# A nanobody against a lytic transglycosylase

Let's begin with a tryptophan. It sits on a strand of our target, the catalytic region of a lytic transglycosylase from Calditerrivibrio nitroreducens, and offers its broad ring to an approaching binder. Nearby, more aromatic side chains spread across the strands and helices.

Here is the target: MKTFFCLLLSFISSVAYPYCFDEAEKIYNVNKELLIAIAKVESNMRPDAINWNRNGTFDYGVMQINSAWYYELGEEKWHKLADPCENVKTGAMILSKCIKKYGFNWKAVDCYNKGSKASDFSSYVLKVYKQLVSSSKNKKVMDQ

And here is the starting nanobody: EVQLVESGGGLVQAGGSLRLSCVASGITVGTRIMAWYRQPPGNERDWVATIFKDKTSYADSVKGRFTVSRDNAKNTLYLQMNSLEPEDTATYYCWDFRYKIWGQGTLVTVSS

In silico complex, binder last:
Amino acid sequence: MKTFFCLLLSFISSVAYPYCFDEAEKIYNVNKELLIAIAKVESNMRPDAINWNRNGTFDYGVMQINSAWYYELGEEKWHKLADPCENVKTGAMILSKCIKKYGFNWKAVDCYNKGSKASDFSSYVLKVYKQLVSSSKNKKVMDQ
Amino acid sequence: EVQLVESGGGLVQAGGSLRLSCVASGITVGTRIMAWYRQPPGNERDWVATIFKDKTSYADSVKGRFTVSRDNAKNTLYLQMNSLEPEDTATYYCWDFRYKIWGQGTLVTVSS
């Protein structure tokens, strides 16, 4: 009886899936560790992050989805971006488009930040690289 | 079918105040991403303010003087402009990010 209650409390306290990185990896065929690195660079994993741009647009949520996507996503999907899971899946979709365009390389990573103005080497790419280097998985993601 | 109609412009002395309105039809202003822009005579259109839900942002030139808000009961976006300066003279436009539409504009002239 006691061990069964401790087991139930353990399951309840396990907050494992607010971001859906595993699901996003499956749906969009993008590397989960790269998505996490981007999320850390973009917002430090904060679902409520807003960064206002000088041109009147803003970047929203965990993956910092630009408000220009409002046109393409529509009102309903945009408002779901408050949910970290939906935000990460949308960020994964955007990254998958970059990878489709440039291949699996640093230019595709910079494309997440700069779109068509992406380069192989930028301050953004260095920030993502540093997040990946804090684990051995950086070598598997980008060198492979 | 979607329309934005700006009003409330006019001639005002420097230091004065105006309240601009943008009445929407075909859409509900709700929690949408909407903005105010302005076009000074002979110049390009400049961003003024953006609103999303309860979050707002302002161009540096208007911070502390202008406030964007909305009234969902009236389906209207507002721009409260205080401490007006001659440099605020422009045609003011309402903008919706989803439909990428402009209103017709309302002229604000600030005289010294």

Every structure and every change in binding we discuss is computed, and none is measured. Numbering runs sequentially along each chain, without an antibody scheme.

That tryptophan is the target's W52, and the binder's CDR2 meets it with T50 and S57. The binder's I33 and F52 lie against the target's F58 and W78, while CDR3 covers the target's helical Y70 and Y71. Each step makes one or two substitutions in the best design so far, the incumbent, and is judged against it.

## Around the target's W52

We start with S to W at position 57, and the predicted verdict on binding is strongly unfavorable. The original serine rests against the target's W52. The variant has no reliable placement on the target, so we cannot read its contacts. Stacking two tryptophans sounds attractive, but there may be no room for a second ring. The starting design stays.

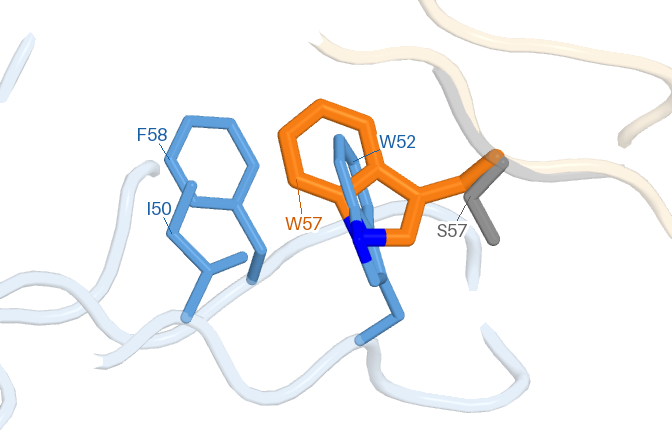
S to W at binder position 57, laid onto the earlier pose near target I50, W52 and F58, with the old side chain gray, the new one orange and target residues blue. Here and below, any dashes link polar atoms that lie close in one sampled model; only those that persist from model to model count as bonds in the text.

Now take R to F at position 32 together with S to F at position 57. In this variant, the binder's modelled hold on the target is far weaker. R32, in CDR1, forms a salt bridge with the target's E75 that phenylalanine cannot make, and position 57 again receives a bulky ring. Either could be responsible, and no dependable complex emerges to tell us. We keep neither.

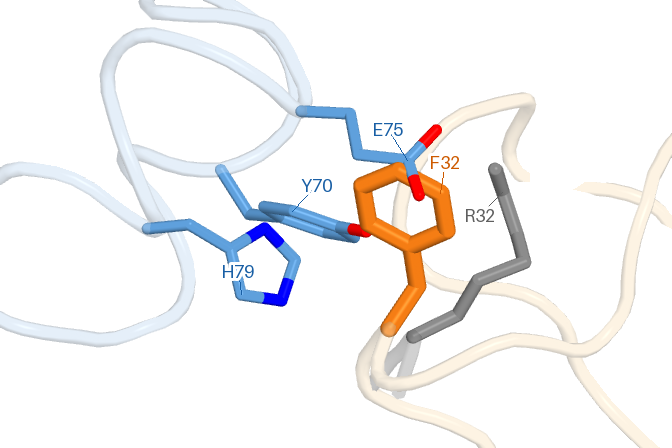
R to F at binder position 32, laid onto the earlier pose near target Y70, E75 and H79.

The effect of T to S at position 50, judged against the incumbent, is a large reduction in predicted binding. Threonine has two jobs here: it leans on the target's W52 and hydrogen-bonds to the backbone of the target's G56. Serine keeps the hydroxyl, yet its complex cannot be placed with confidence. I infer that the missing methyl group helps fill the space or orient that hydroxyl. Threonine stays.

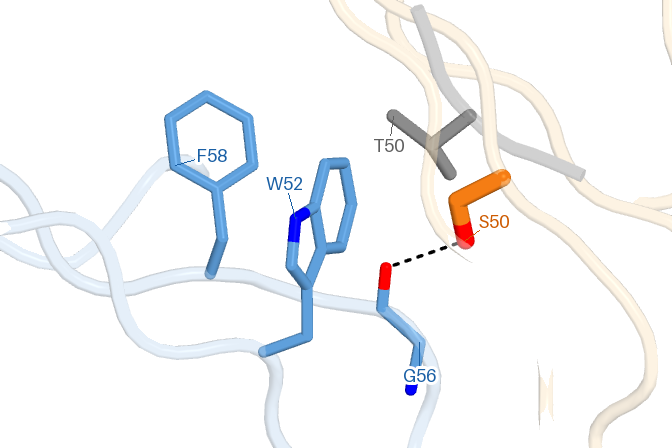
T to S at binder position 50, with target W52, G56 and F58.

## Across the aromatic face

Think of F to L at position 97 as a downgrade to predicted binding. Both side chains reach from CDR3 to the target's S67 and Y70. Next door, however, the binder's R98 loses its hydrogen bond to the backbone of the target's Y71. Perhaps the smaller residue lets the loop settle differently, at its neighbor's expense. The incumbent stands.

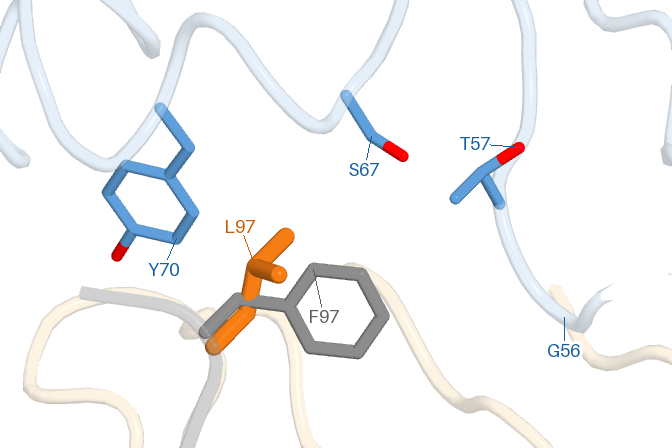
F to L at binder position 97, with target G56, T57, S67 and Y70.

With F to W at position 52, computed recognition of the target is better. The binder's phenylalanine lies against the target's F58, Y60, W78 and H79. Tryptophan keeps the aromatic partners F58, Y60 and W78 but gives up H79. So the gain does not come from reaching more residues; more likely, the broader ring covers this cluster better. This variant becomes the incumbent.

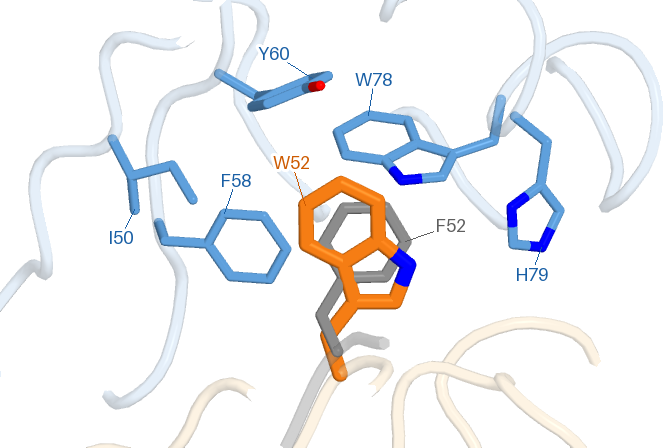
F to W at binder position 52, with target I50, F58, Y60, W78 and H79.

Looking at K to M at position 100, the predicted verdict is heavily unfavorable. The binder's lysine lies along the target's Y71, and the methionine variant finds no convincing position on the target. Methionine offers a similarly flexible chain without the charge. A positive charge can interact well with an aromatic ring, so that may be what is missed. Lysine remains.

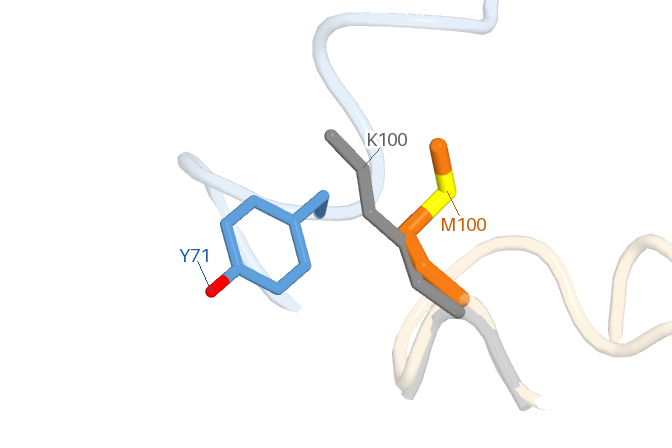
K to M at binder position 100, laid onto the earlier pose beside target Y71.

Next we pair R to H at position 32 with W to V at position 52, and the expected hold is much weaker. Histidine is short and mostly uncharged, a poor stand-in for arginine opposite the target's E75. Valine offers little surface to the target's F58, Y60 and W78. With the pose uncertain and both positions changed, we cannot divide the blame. Both substitutions are dropped.

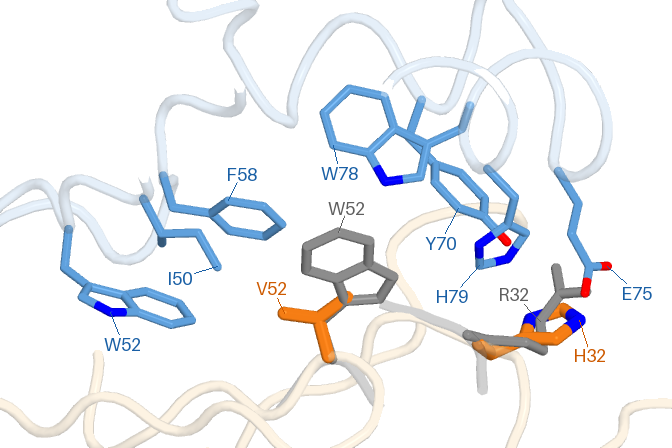
W to V at binder position 52 and R to H at position 32, with target I50, W52, F58, Y70, E75, W78 and H79.

Combine I to R at position 33 with T to V at position 56, and the computed effect is a steep reduction in binding. The binder's I33 nestles among the target's F58, Y70 and W78, whereas its T56 only grazes the target's W52. No trustworthy pose results. I suspect the charge placed in a hydrophobic spot, although this step cannot clear the valine. The incumbent is unchanged.

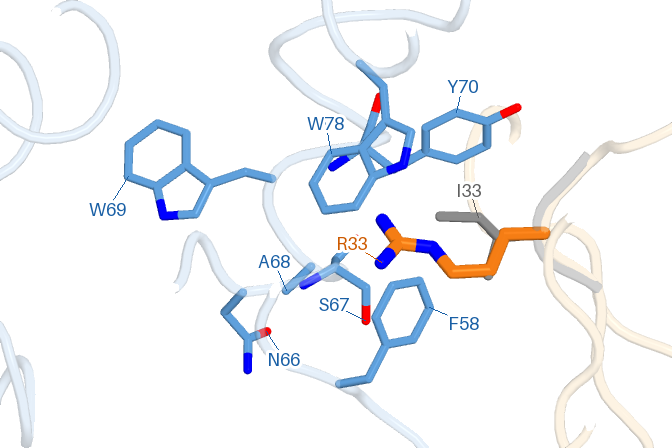
I to R at binder position 33, laid onto the earlier pose near target F58, N66, S67, A68, W69, Y70 and W78.

Think of F to L at position 97, joined by R to G at position 98, as an upgrade to predicted binding. Leucine again meets the target's S67 and Y70. Arginine's contacts with the target's Y70 and G74 and its hydrogen bond to Y71 give way to a glycine that only brushes Y70 and Y71. The binder's K55 also leaves the target's W52.

Those losses do not explain a gain. Glycine's small size and flexible backbone may let CDR3 seat more comfortably. Leucine alone was unfavorable in an earlier background, but we never see glycine alone, so the credit belongs to the pair. Both enter the incumbent.

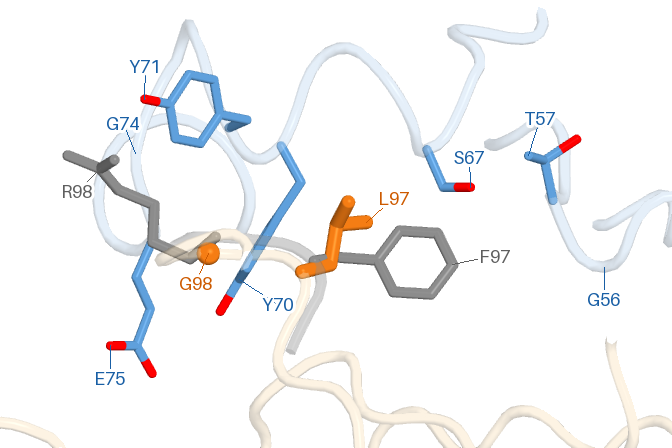
F to L at binder position 97 and R to G at position 98, with target G56, T57, S67, Y70, Y71, G74 and E75.

When we go back from W to F at position 52, modelled recognition is far poorer. In the current incumbent, the binder's tryptophan reaches the target's I50 as well as F58, Y60 and W78. Phenylalanine regains H79 but loses I50. We have now compared these rings in two backgrounds, and both comparisons suggest that the cluster suits the larger one. Tryptophan stays.

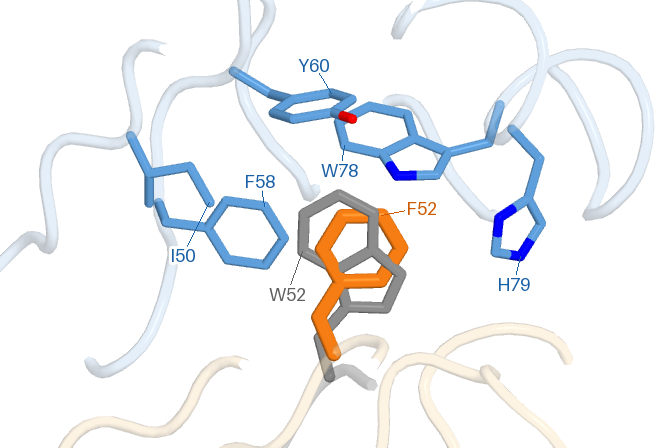
W to F at binder position 52, with target I50, F58, Y60, W78 and H79.

For L to I at position 97, the computed verdict is sharply unfavorable. Isoleucine still touches the target's S67 and Y70, but over in CDR2 the binder's W52 loses the target's I50. These isomers differ in where they branch, and branching next to the backbone may shift how the whole binder sits. We keep leucine.

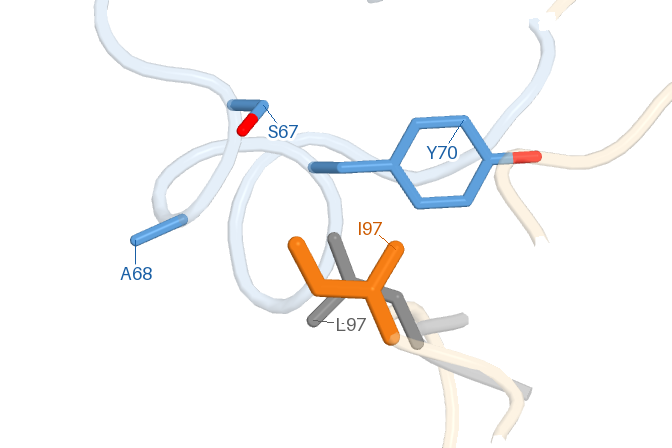
L to I at binder position 97, with target S67, A68 and Y70.

## CDR2 and the edges of the site

In the variant with T to L at position 50, the predicted hold is weaker. Leucine finds the target's F58, but gives up the contact with target W52 and the hydrogen bond to G56. The binder's K55 gains target W52, while its W47 loses target N55 and its W52 loses target I50. Taken with the serine result, this suggests that the position needs both threonine's shape and its hydroxyl. We retain it.

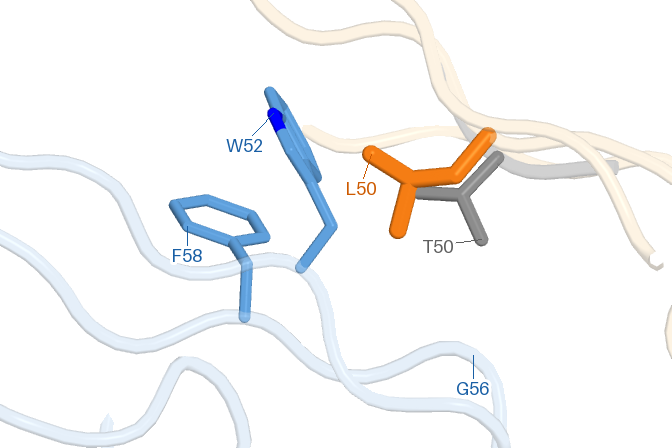
T to L at binder position 50, with target W52, G56 and F58.

The effect of T to D at position 31 plus S to L at position 57 is a large fall in expected binding. The binder's T31 only skims the target's E75 and H79, while D31 rests on H79 and hydrogen-bonds to it through the backbone. L57 adds the target's G56 to its W52 contact, and the binder's K55 also reaches target W52.

The added contacts leave the drop unexplained. An acid near the target's E75 could be costly, as could bulk at position 57. Neither substitution is kept.

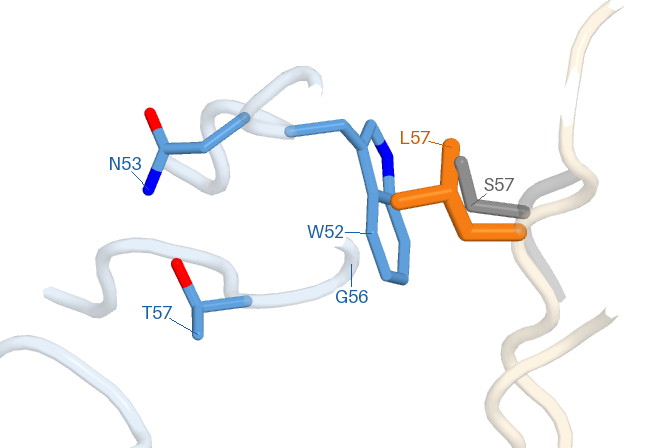
S to L at binder position 57, with target W52, N53, G56 and T57.

Think of T to N at position 56, together with S to D at position 57, as neutral for predicted binding. Asparagine grazes the target's W52 as threonine does, and aspartate rests on that ring as serine does. These compact polar residues seem to be accommodated, at least together. With no clear gain, the incumbent remains.

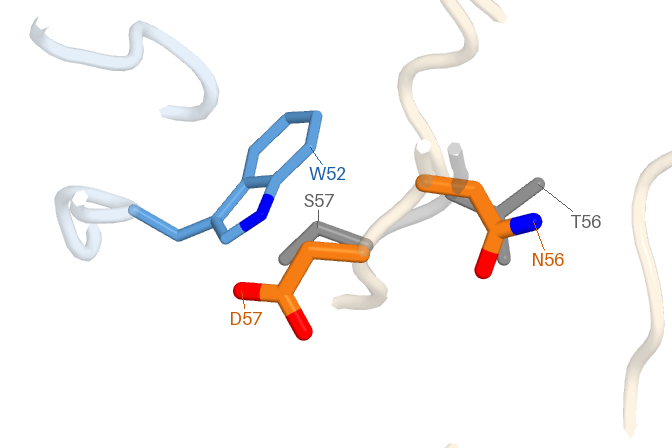
S to D at binder position 57 and T to N at position 56, beside target W52.

With G to L at position 98, computed recognition is much poorer. Where glycine only brushes the target's Y70 and Y71, leucine presses against Y70 and G74, and the binder's W52 again loses the target's I50. Filling this space may cost more in overall fit than it returns locally. Glycine stays.

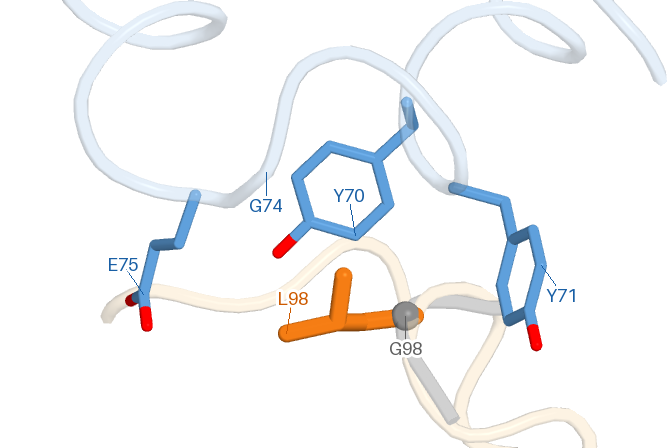
G to L at binder position 98, with target Y70, Y71, G74 and E75.

Looking at W to I at position 52 with S to N at position 57, the predicted verdict is strongly unfavorable. We trade away the ring that spans the target's I50, F58, Y60 and W78, alter the contact with target W52, and get no reliable complex. Since similarly sized aspartate was tolerated at 57, the lost ring is my main suspect, though it is not isolated here. We discard both.

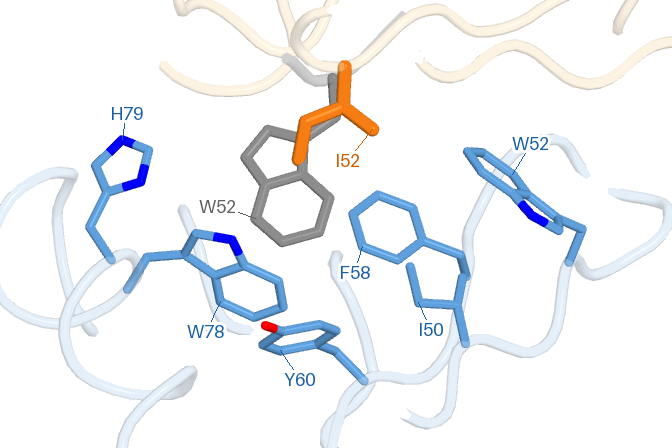
W to I at binder position 52, with target I50, W52, F58, Y60, W78 and H79.

In the variant with S to T at position 57, the modelled hold is weaker. Threonine keeps serine's contact with the target's W52, and the binder's K55 gains that ring too, but the binder's W52 loses the target's I50. Even a methyl group branching near the backbone may nudge CDR2 out of place. Serine stays.

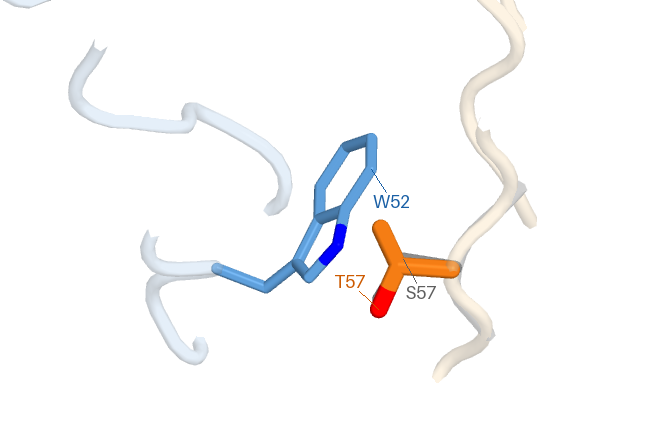
S to T at binder position 57, beside target W52.

## The whole interface

The best design overall carries F to W at position 52, F to L at position 97 and R to G at position 98. It is predicted to bind far better than the start, with moderate confidence in the modelled interface.

Here is its sequence: EVQLVESGGGLVQAGGSLRLSCVASGITVGTRIMAWYRQPPGNERDWVATIWKDKTSYADSVKGRFTVSRDNAKNTLYLQMNSLEPEDTATYYCWDLGYKIWGQGTLVTVSS

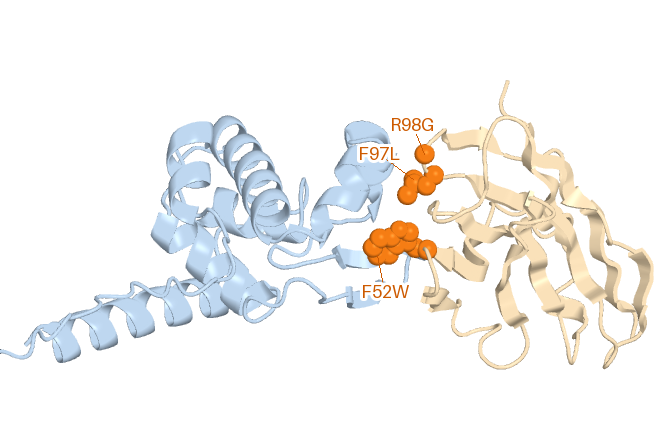
The whole final complex, with the target pale blue, the binder pale orange and the side chains that differ from the start as orange spheres.

So what does this target want? The predictions favor a broad aromatic ring at binder position 52, spanning the target's I50, F58, Y60 and W78. They favor threonine at 50, against the target's W52 and the backbone of G56, and a small polar residue at 57. In CDR3, they favor leucine at 97 paired with glycine at 98 beside the target's Y70, and lysine at 100 along Y71.

The best model also keeps hydrophobic I33 among the target's rings and positive R32 opposite the target's E75, though each is only ever changed alongside another position. From the framework, the binder's W47 covers the target's R54, N55 and G56, and its D60 forms a salt bridge with R54; neither is varied.

The predictions argue against a smaller side chain at 52, bulk at 57, branching next to the backbone at 57 or 97, and leucine in place of glycine at 98. They also caution against counting on added contacts, since several unfavorable variants gain one locally while the binder's W52 slips away from the target's I50.